Editing a minibinder against a DUF1573 domain

The target, a DUF1573 domain-containing protein from Bacteroidota: MKQLTVLILAFVTFAFRQSPCEKISPEMHLEELKFNFGFLHQGEITFHDFMFTNTGDEPLIIQQADVSCKCTTVDYPKSPIKKSQKETIRVTFDSKTTIGRQERTVLLKSNALNSPVTLTFKCVVLKAK

The starting binder, 63 residues long: NPLVEMLKEIRRGMKSEKDRRFILRLIERYERALRDGVSREEMEEIEQNIEDAIDLYKFAMSP

The site consists mostly of strands, taking in target residues Lys34 to Leu40, Arg101 and Gln102, and Thr120 to Lys127. The binder lays its third helix across them, while Phe22 on its second helix meets the target's Phe39. Every structure and outcome here is computed from models, and none is measured. Each mutant is built on the best design so far, the incumbent, and compared with it.

Assume the binder has leucine in place of Glu45. Is binding predicted to drop?

Prediction: yes, it drops. Glu45, on the third helix, only grazes the target's Lys127, yet with leucine the model finds no reliable binding pose. So marginal a contact does little to explain this. Glu45 stays.

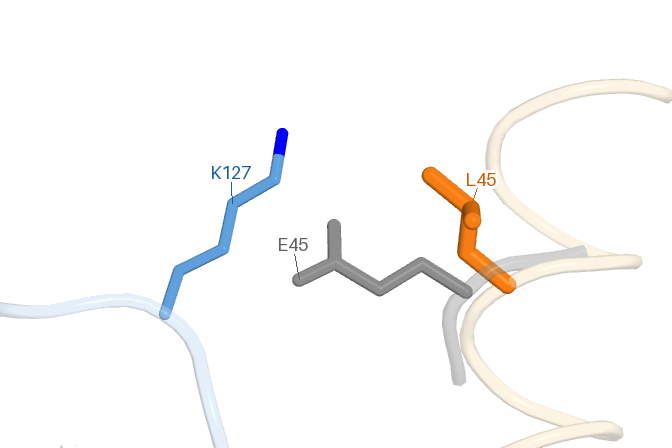
Leucine in place of Glu45 near the target's Lys127, with the old side chain gray, the new one orange and target residues blue. Dashes in these pictures mark polar contacts in a single prediction; the text counts only contacts that most of the models share.

Does lysine in place of Glu45 strengthen binding?

Prediction: no, binding weakens, and the pose is again uncertain. A positive charge near the target's Lys127 may be unwelcome, though that cannot explain the leucine result. The edit is dropped.

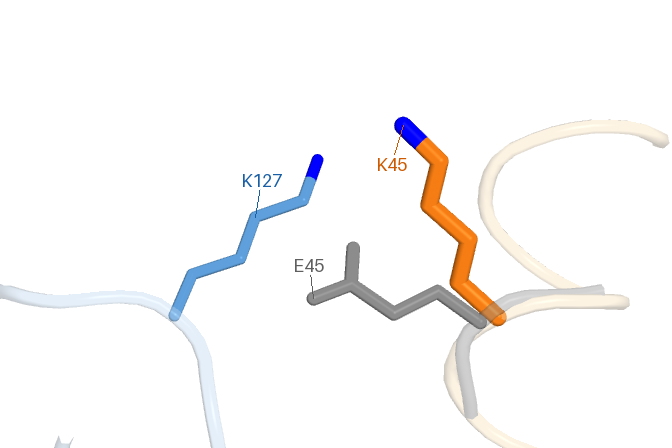
Lysine in place of Glu45, with the target's Lys127.

With tryptophan in place of Asp55, does the binder hold on any differently?

Prediction: yes, it holds on better. Asp55, on the third helix, forms salt bridges with the target's Arg101 and Lys122. Tryptophan gives these up but packs against both residues and Val124, and hydrogen-bonds through backbone to Lys122. Nearby, the binder's Leu56 gains a backbone hydrogen bond to the target's Asn36, while the binder's Phe59 loses some contacts. Arginine and lysine have long hydrocarbon stems, and covering them with a broad ring may be worth more than pairing their charges. This mutant becomes the incumbent.

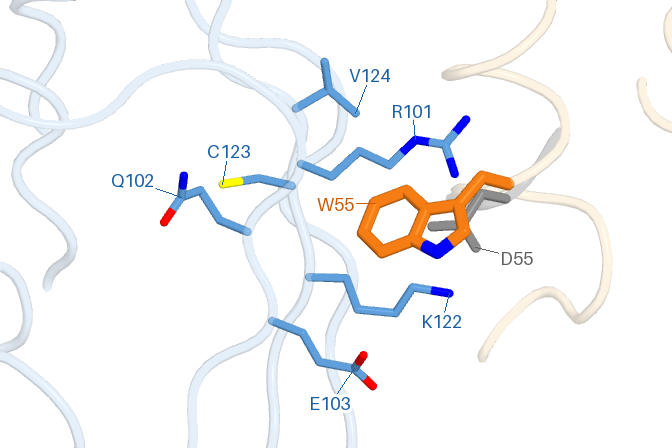
Tryptophan in place of Asp55, among target residues including Arg101, Lys122 and Val124.

Is the version with arginine in place of Phe22 a better binder than the incumbent?

Prediction: no, it is a poorer one. Both side chains reach from the second helix to the target's Phe39, but a flexible, charged residue probably suits that nonpolar ring less well than another ring does. Phe22 remains.

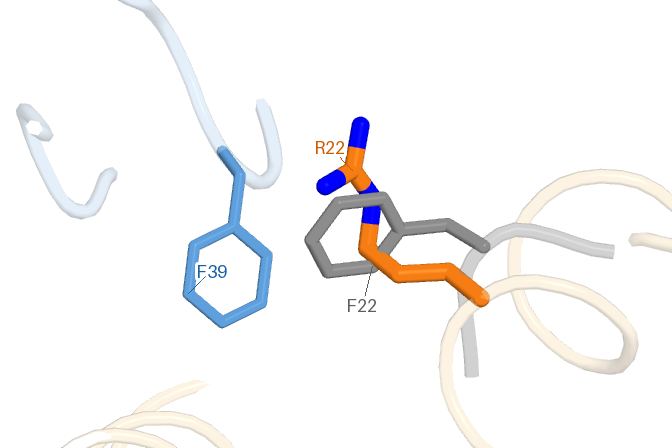
Arginine in place of Phe22, beside the target's Phe39.

Does aspartate in place of Ser62 give better affinity?

Prediction: no, affinity is about equal. Ser62, in the binder's tail, bonds to the target's Lys34 in the starting model, but in this comparison neither serine nor aspartate keeps a consistent contact. The added charge apparently finds no partner, and the edit is set aside.

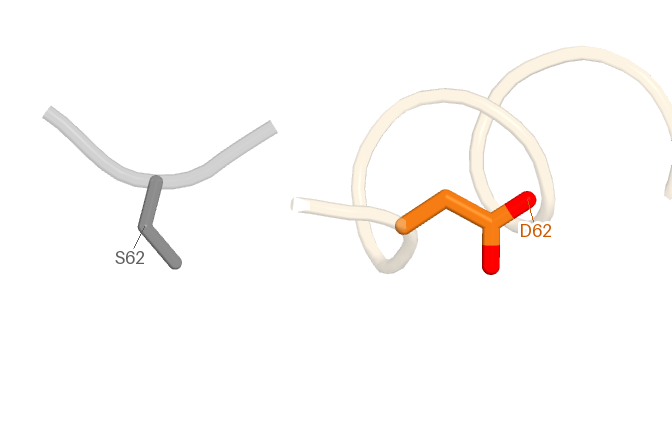
Aspartate in place of Ser62, with the old binder laid onto the new pose and no target residue near enough to draw.

Suppose we put glutamate in place of Asp52. Is binding expected to fall?

Prediction: yes, it falls. From the third helix, either acid forms a salt bridge with the target's Arg101 and packs against Phe39, Arg101 and Val124. The contacts do not explain the difference, though the longer, more flexible chain may fit less neatly. Asp52 is kept.

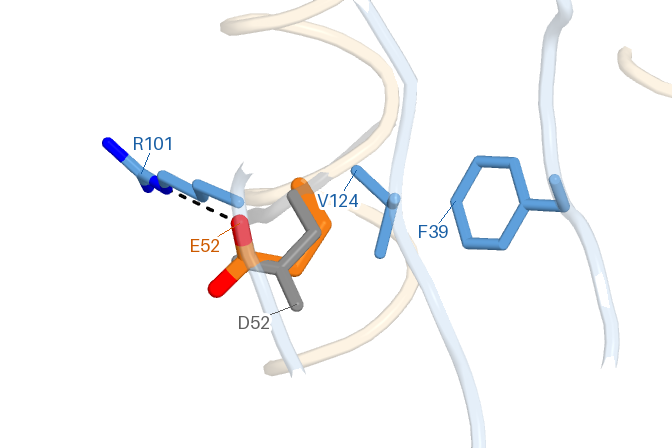
Glutamate in place of Asp52, with the target's Phe39, Arg101 and Val124.

Does phenylalanine in place of Leu56 make binding stronger?

Prediction: no, it becomes much weaker. Leu56 sits in the middle of the interface, against the target's Asn36, Gly38, Phe39, Lys122, Cys123 and Val124. With phenylalanine, no trustworthy pose emerges. A larger, rigid ring probably cannot fit so enclosed a space, and leucine stays.

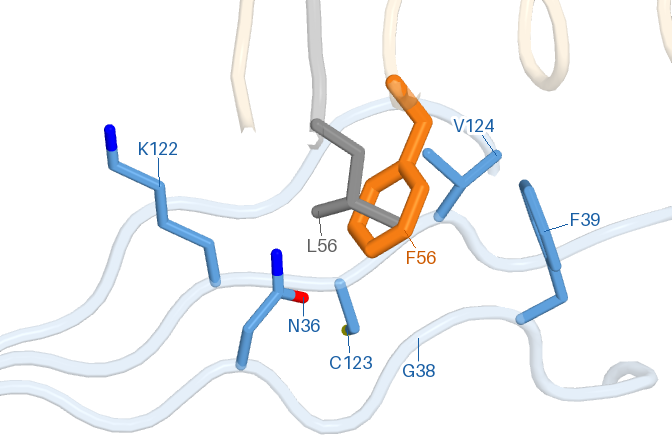
Phenylalanine in place of Leu56, amid the target's Asn36, Gly38, Phe39 and Lys122 to Val124.

If we swap in alanine in place of Leu56, does the binder's hold change?

Prediction: yes, it loses much of its hold, and the model cannot place it with confidence. A methyl group presumably leaves empty the space that leucine fills between the target's Phe39 and Val124. With larger and smaller residues both disfavored, this position seems to need a close fit. Leu56 is retained.

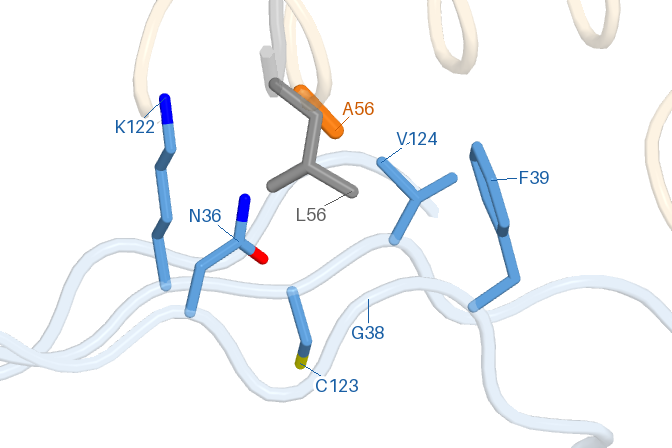
Alanine in place of Leu56, amid the target's Asn36, Gly38, Phe39 and Lys122 to Val124.

Would valine in place of Ala53 make a better binder than the incumbent?

Prediction: yes, it makes the better binder. Both residues pack from the third helix onto the target's Phe39, and valine's extra methyl groups plausibly cover more of the ring. The surroundings shift too. The binder's Asp19 gains a hydrogen bond to the backbone of Phe39, and its Phe59 regains a backbone bond to the target's Lys34, while Trp55 and Leu56 lose their backbone bonds and Tyr57 leaves Phe39. Val53 joins Trp55 in the new incumbent.

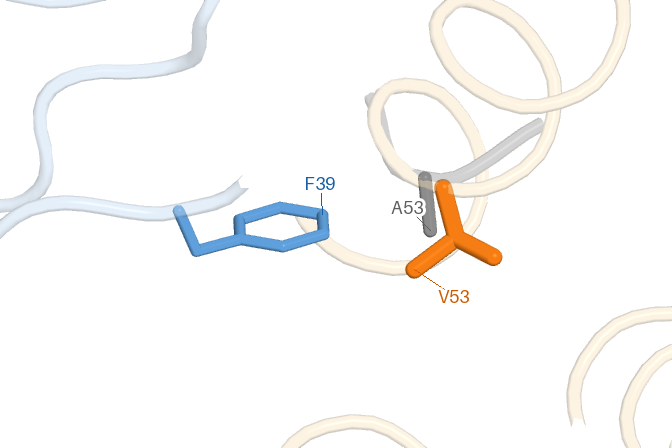
Valine in place of Ala53, beside the target's Phe39.

Does tyrosine in place of Phe59 improve affinity?

Prediction: no, affinity is poorer. Phe59, late in the third helix, lies against the target's Lys34 to Asn36 and Thr120 to Lys122. Tyrosine makes no lasting contact, and the binder's Ser62 loses its hydrogen bonds to Lys34. The added hydroxyl may have no room between these strands. Phe59 stays.

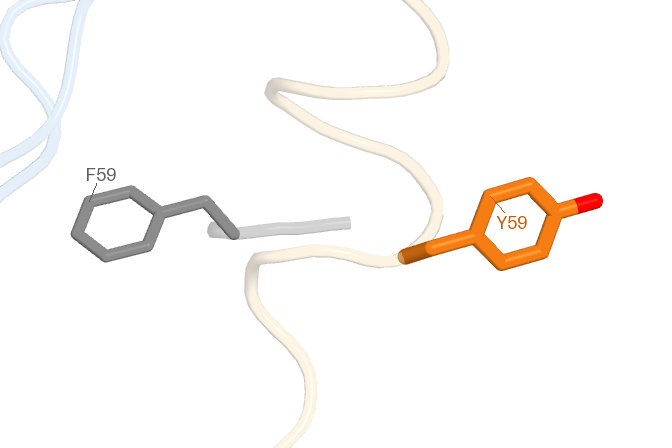
Tyrosine in place of Phe59, with the old binder laid onto the new pose and no target residue in drawing range.

Assume leucine is introduced in place of Phe59. Is binding predicted to drop?

Prediction: yes, it drops. Leucine also fails to settle on the target, and the binder's Ser62 again releases Lys34. New backbone bonds from the binder's Leu56 to the target's Asn36 and Lys122 do not make up the loss. Being nonpolar seems insufficient here without the ring's shape, and the edit is discarded.

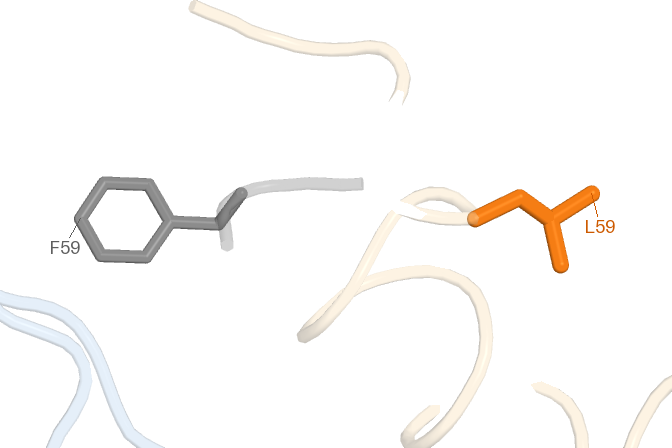
Leucine in place of Phe59, with the old binder laid onto the new pose and no target residue close enough to show.

Does phenylalanine in place of Met14 strengthen binding?

Prediction: yes, it strengthens binding greatly. The position lies in the loop before the second helix, and both residues merely brush the target's Asn36, so the contacts do not explain the gain. The ring might steady the binder's own fold, but that is conjecture. Phe14 is carried into the new incumbent.

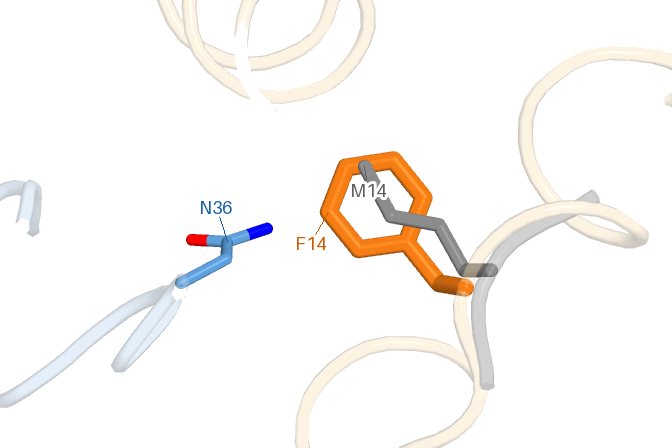
Phenylalanine in place of Met14, near the target's Asn36.

With leucine in place of Phe22, does the binder grip any differently?

Prediction: yes, its grip loosens. In this incumbent, Phe22 touches both Phe39 and Leu126 of the target. Leucine keeps only Phe39, and the binder's Asp52 slips off that ring. Leucine probably lacks the breadth to span both partners, so Phe22 is kept.

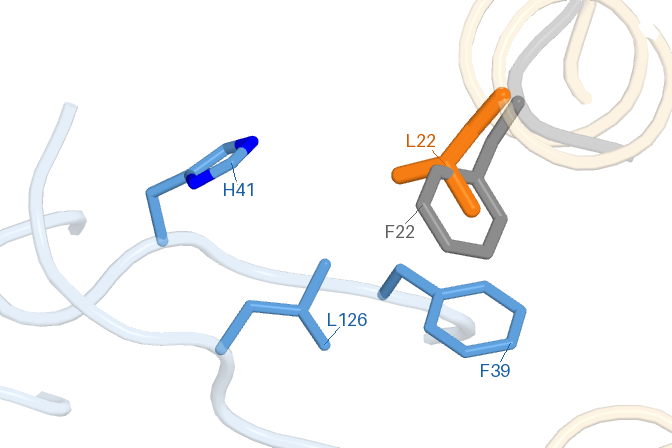
Leucine in place of Phe22, with the target's Phe39, His41 and Leu126.

Is the mutant with valine in place of Phe59 a better binder than the incumbent?

Prediction: no, it is far poorer. Of the target patch that phenylalanine covers, valine reaches only Lys122. The binder's Ser62 loses its bonds to Lys34, and its Asp52 loses contact with Phe39. Valine is probably too short to bridge the strands, and Phe59 remains.

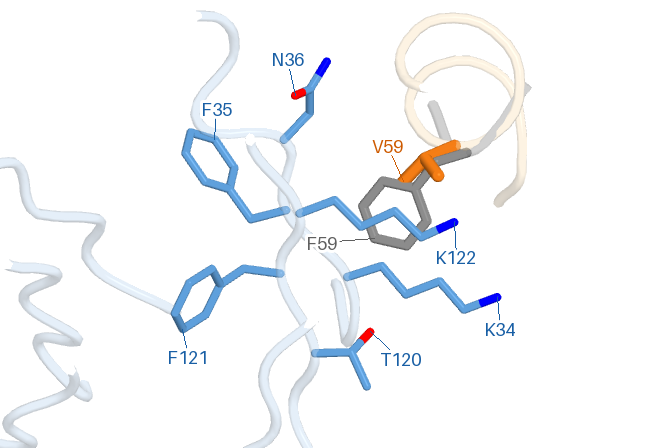
Valine in place of Phe59, with the target's Lys34 to Asn36 and Thr120 to Lys122.

Does valine in place of Trp55 give higher affinity?

Prediction: no, affinity is much lower. Tryptophan spreads over the target's Arg101, Lys122 and Val124, whereas the valine mutant has no dependable pose. Valine offers neither a broad ring nor the original aspartate's charge, which suggests that a small nonpolar group is not enough. Trp55 stays.

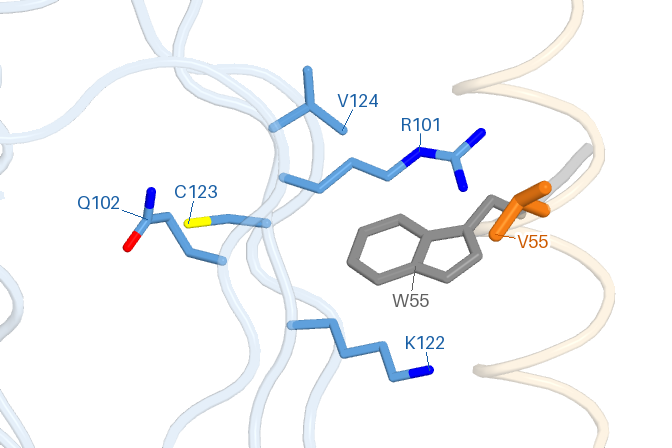
Valine in place of Trp55, laid onto the earlier design's pose, with target residues including Arg101, Lys122 and Val124.

Suppose the binder has valine in place of Phe22. Is binding expected to fall?

Prediction: yes, it falls. Like leucine, valine touches the target's Phe39 but misses Leu126. The binder's Phe14, Asp19 and Ile23 now pack against Phe39 as Asp52 leaves it, yet these added contacts apparently cannot replace the ring. The edit is dropped.

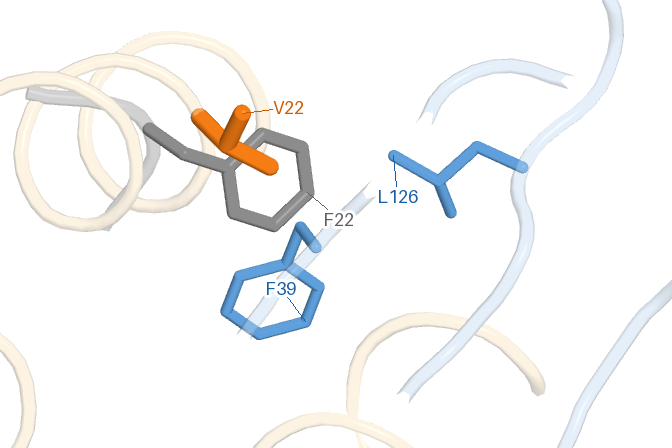
Valine in place of Phe22, with the target's Phe39 and Leu126.

Does threonine in place of Asp52 make binding stronger?

Prediction: no, it becomes far weaker. Threonine still touches the target's Val124 but loses the salt bridge to Arg101 and the packing on Phe39, which the binder's Asp19 now contacts. Alongside the milder loss with glutamate, this suggests that both charge and length matter. Asp52 is retained.

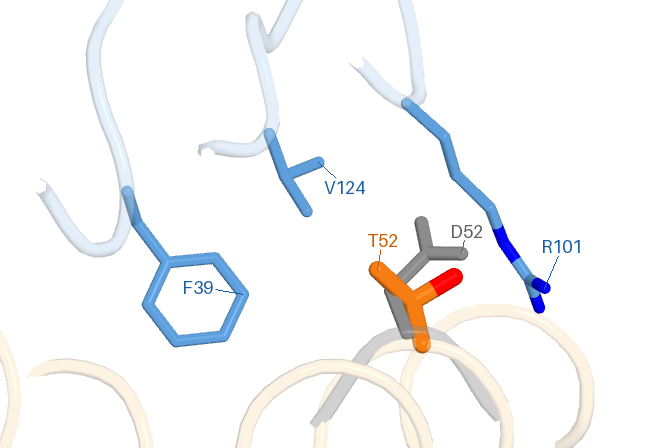
Threonine in place of Asp52, with the target's Phe39, Arg101 and Val124.

If we swap in histidine in place of Phe22, does the binder hold on any differently?

Prediction: not really, it holds about as before. Histidine keeps both Phe39 and Leu126 of the target, with some reshuffling of neighboring contacts. Although more polar than phenylalanine, it is a flat aromatic ring, which may be what arginine, leucine and valine lack. With no clear gain, Phe22 stays.

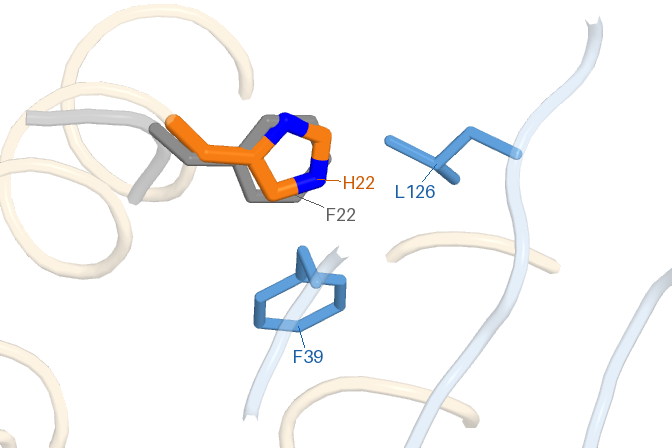
Histidine in place of Phe22, with the target's Phe39 and Leu126.

Is the version with alanine in place of Glu45 a better binder than the incumbent?

Prediction: no, they are on par. The faint contact with the target's Lys127 disappears at no evident cost, so glutamate's charge seems dispensable. Leucine and lysine were tried on the starting design, and their losses may reflect that background or the side chains they introduce. The incumbent stands.

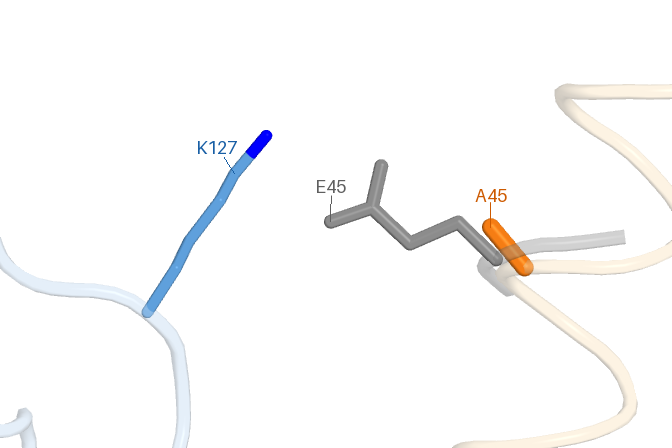
Alanine in place of Glu45, with the target's Lys127.

The best design carries phenylalanine in place of Met14, valine in place of Ala53 and tryptophan in place of Asp55. It is predicted to bind far better than the start, with a confidently modelled interface.

Its sequence: NPLVEMLKEIRRGFKSEKDRRFILRLIERYERALRDGVSREEMEEIEQNIEDVIWLYKFAMSP

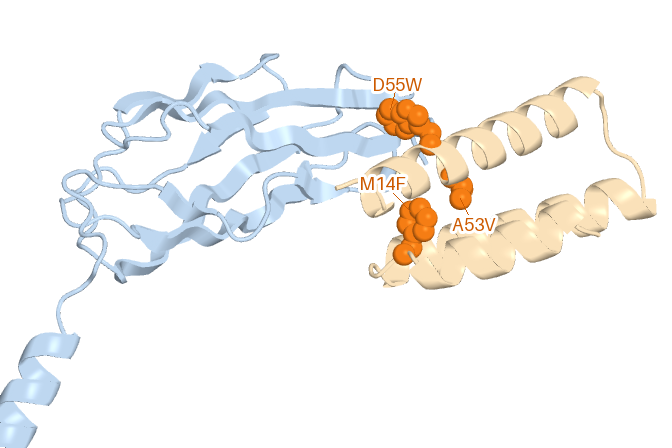
The whole final complex, with the target pale blue, the binder pale orange and the side chains that differ from the start as orange spheres.

What does this target want from a binder? The predictions favor a helix with closely fitted side chains along one face. Leu56 fills the center, Phe59 spans the target strands around Lys34 and Phe121, and Trp55 covers the target's Arg101, Lys122 and Val124. The short acid Asp52 pairs with Arg101. The target's Phe39 is best served by valine at binder position 53 and an aromatic ring, phenylalanine or histidine, at 22. Phenylalanine at 14 is strongly favored, for reasons the contacts leave open.

The predictions argue against resizing Leu56, shrinking Trp55, removing or hydroxylating the ring of Phe59, lengthening or neutralizing Asp52, and losing the ring at 22. At the binder's edges, aspartate at 62 and alanine at 45 are tolerated without predicted gain, while leucine and lysine at 45 are best avoided.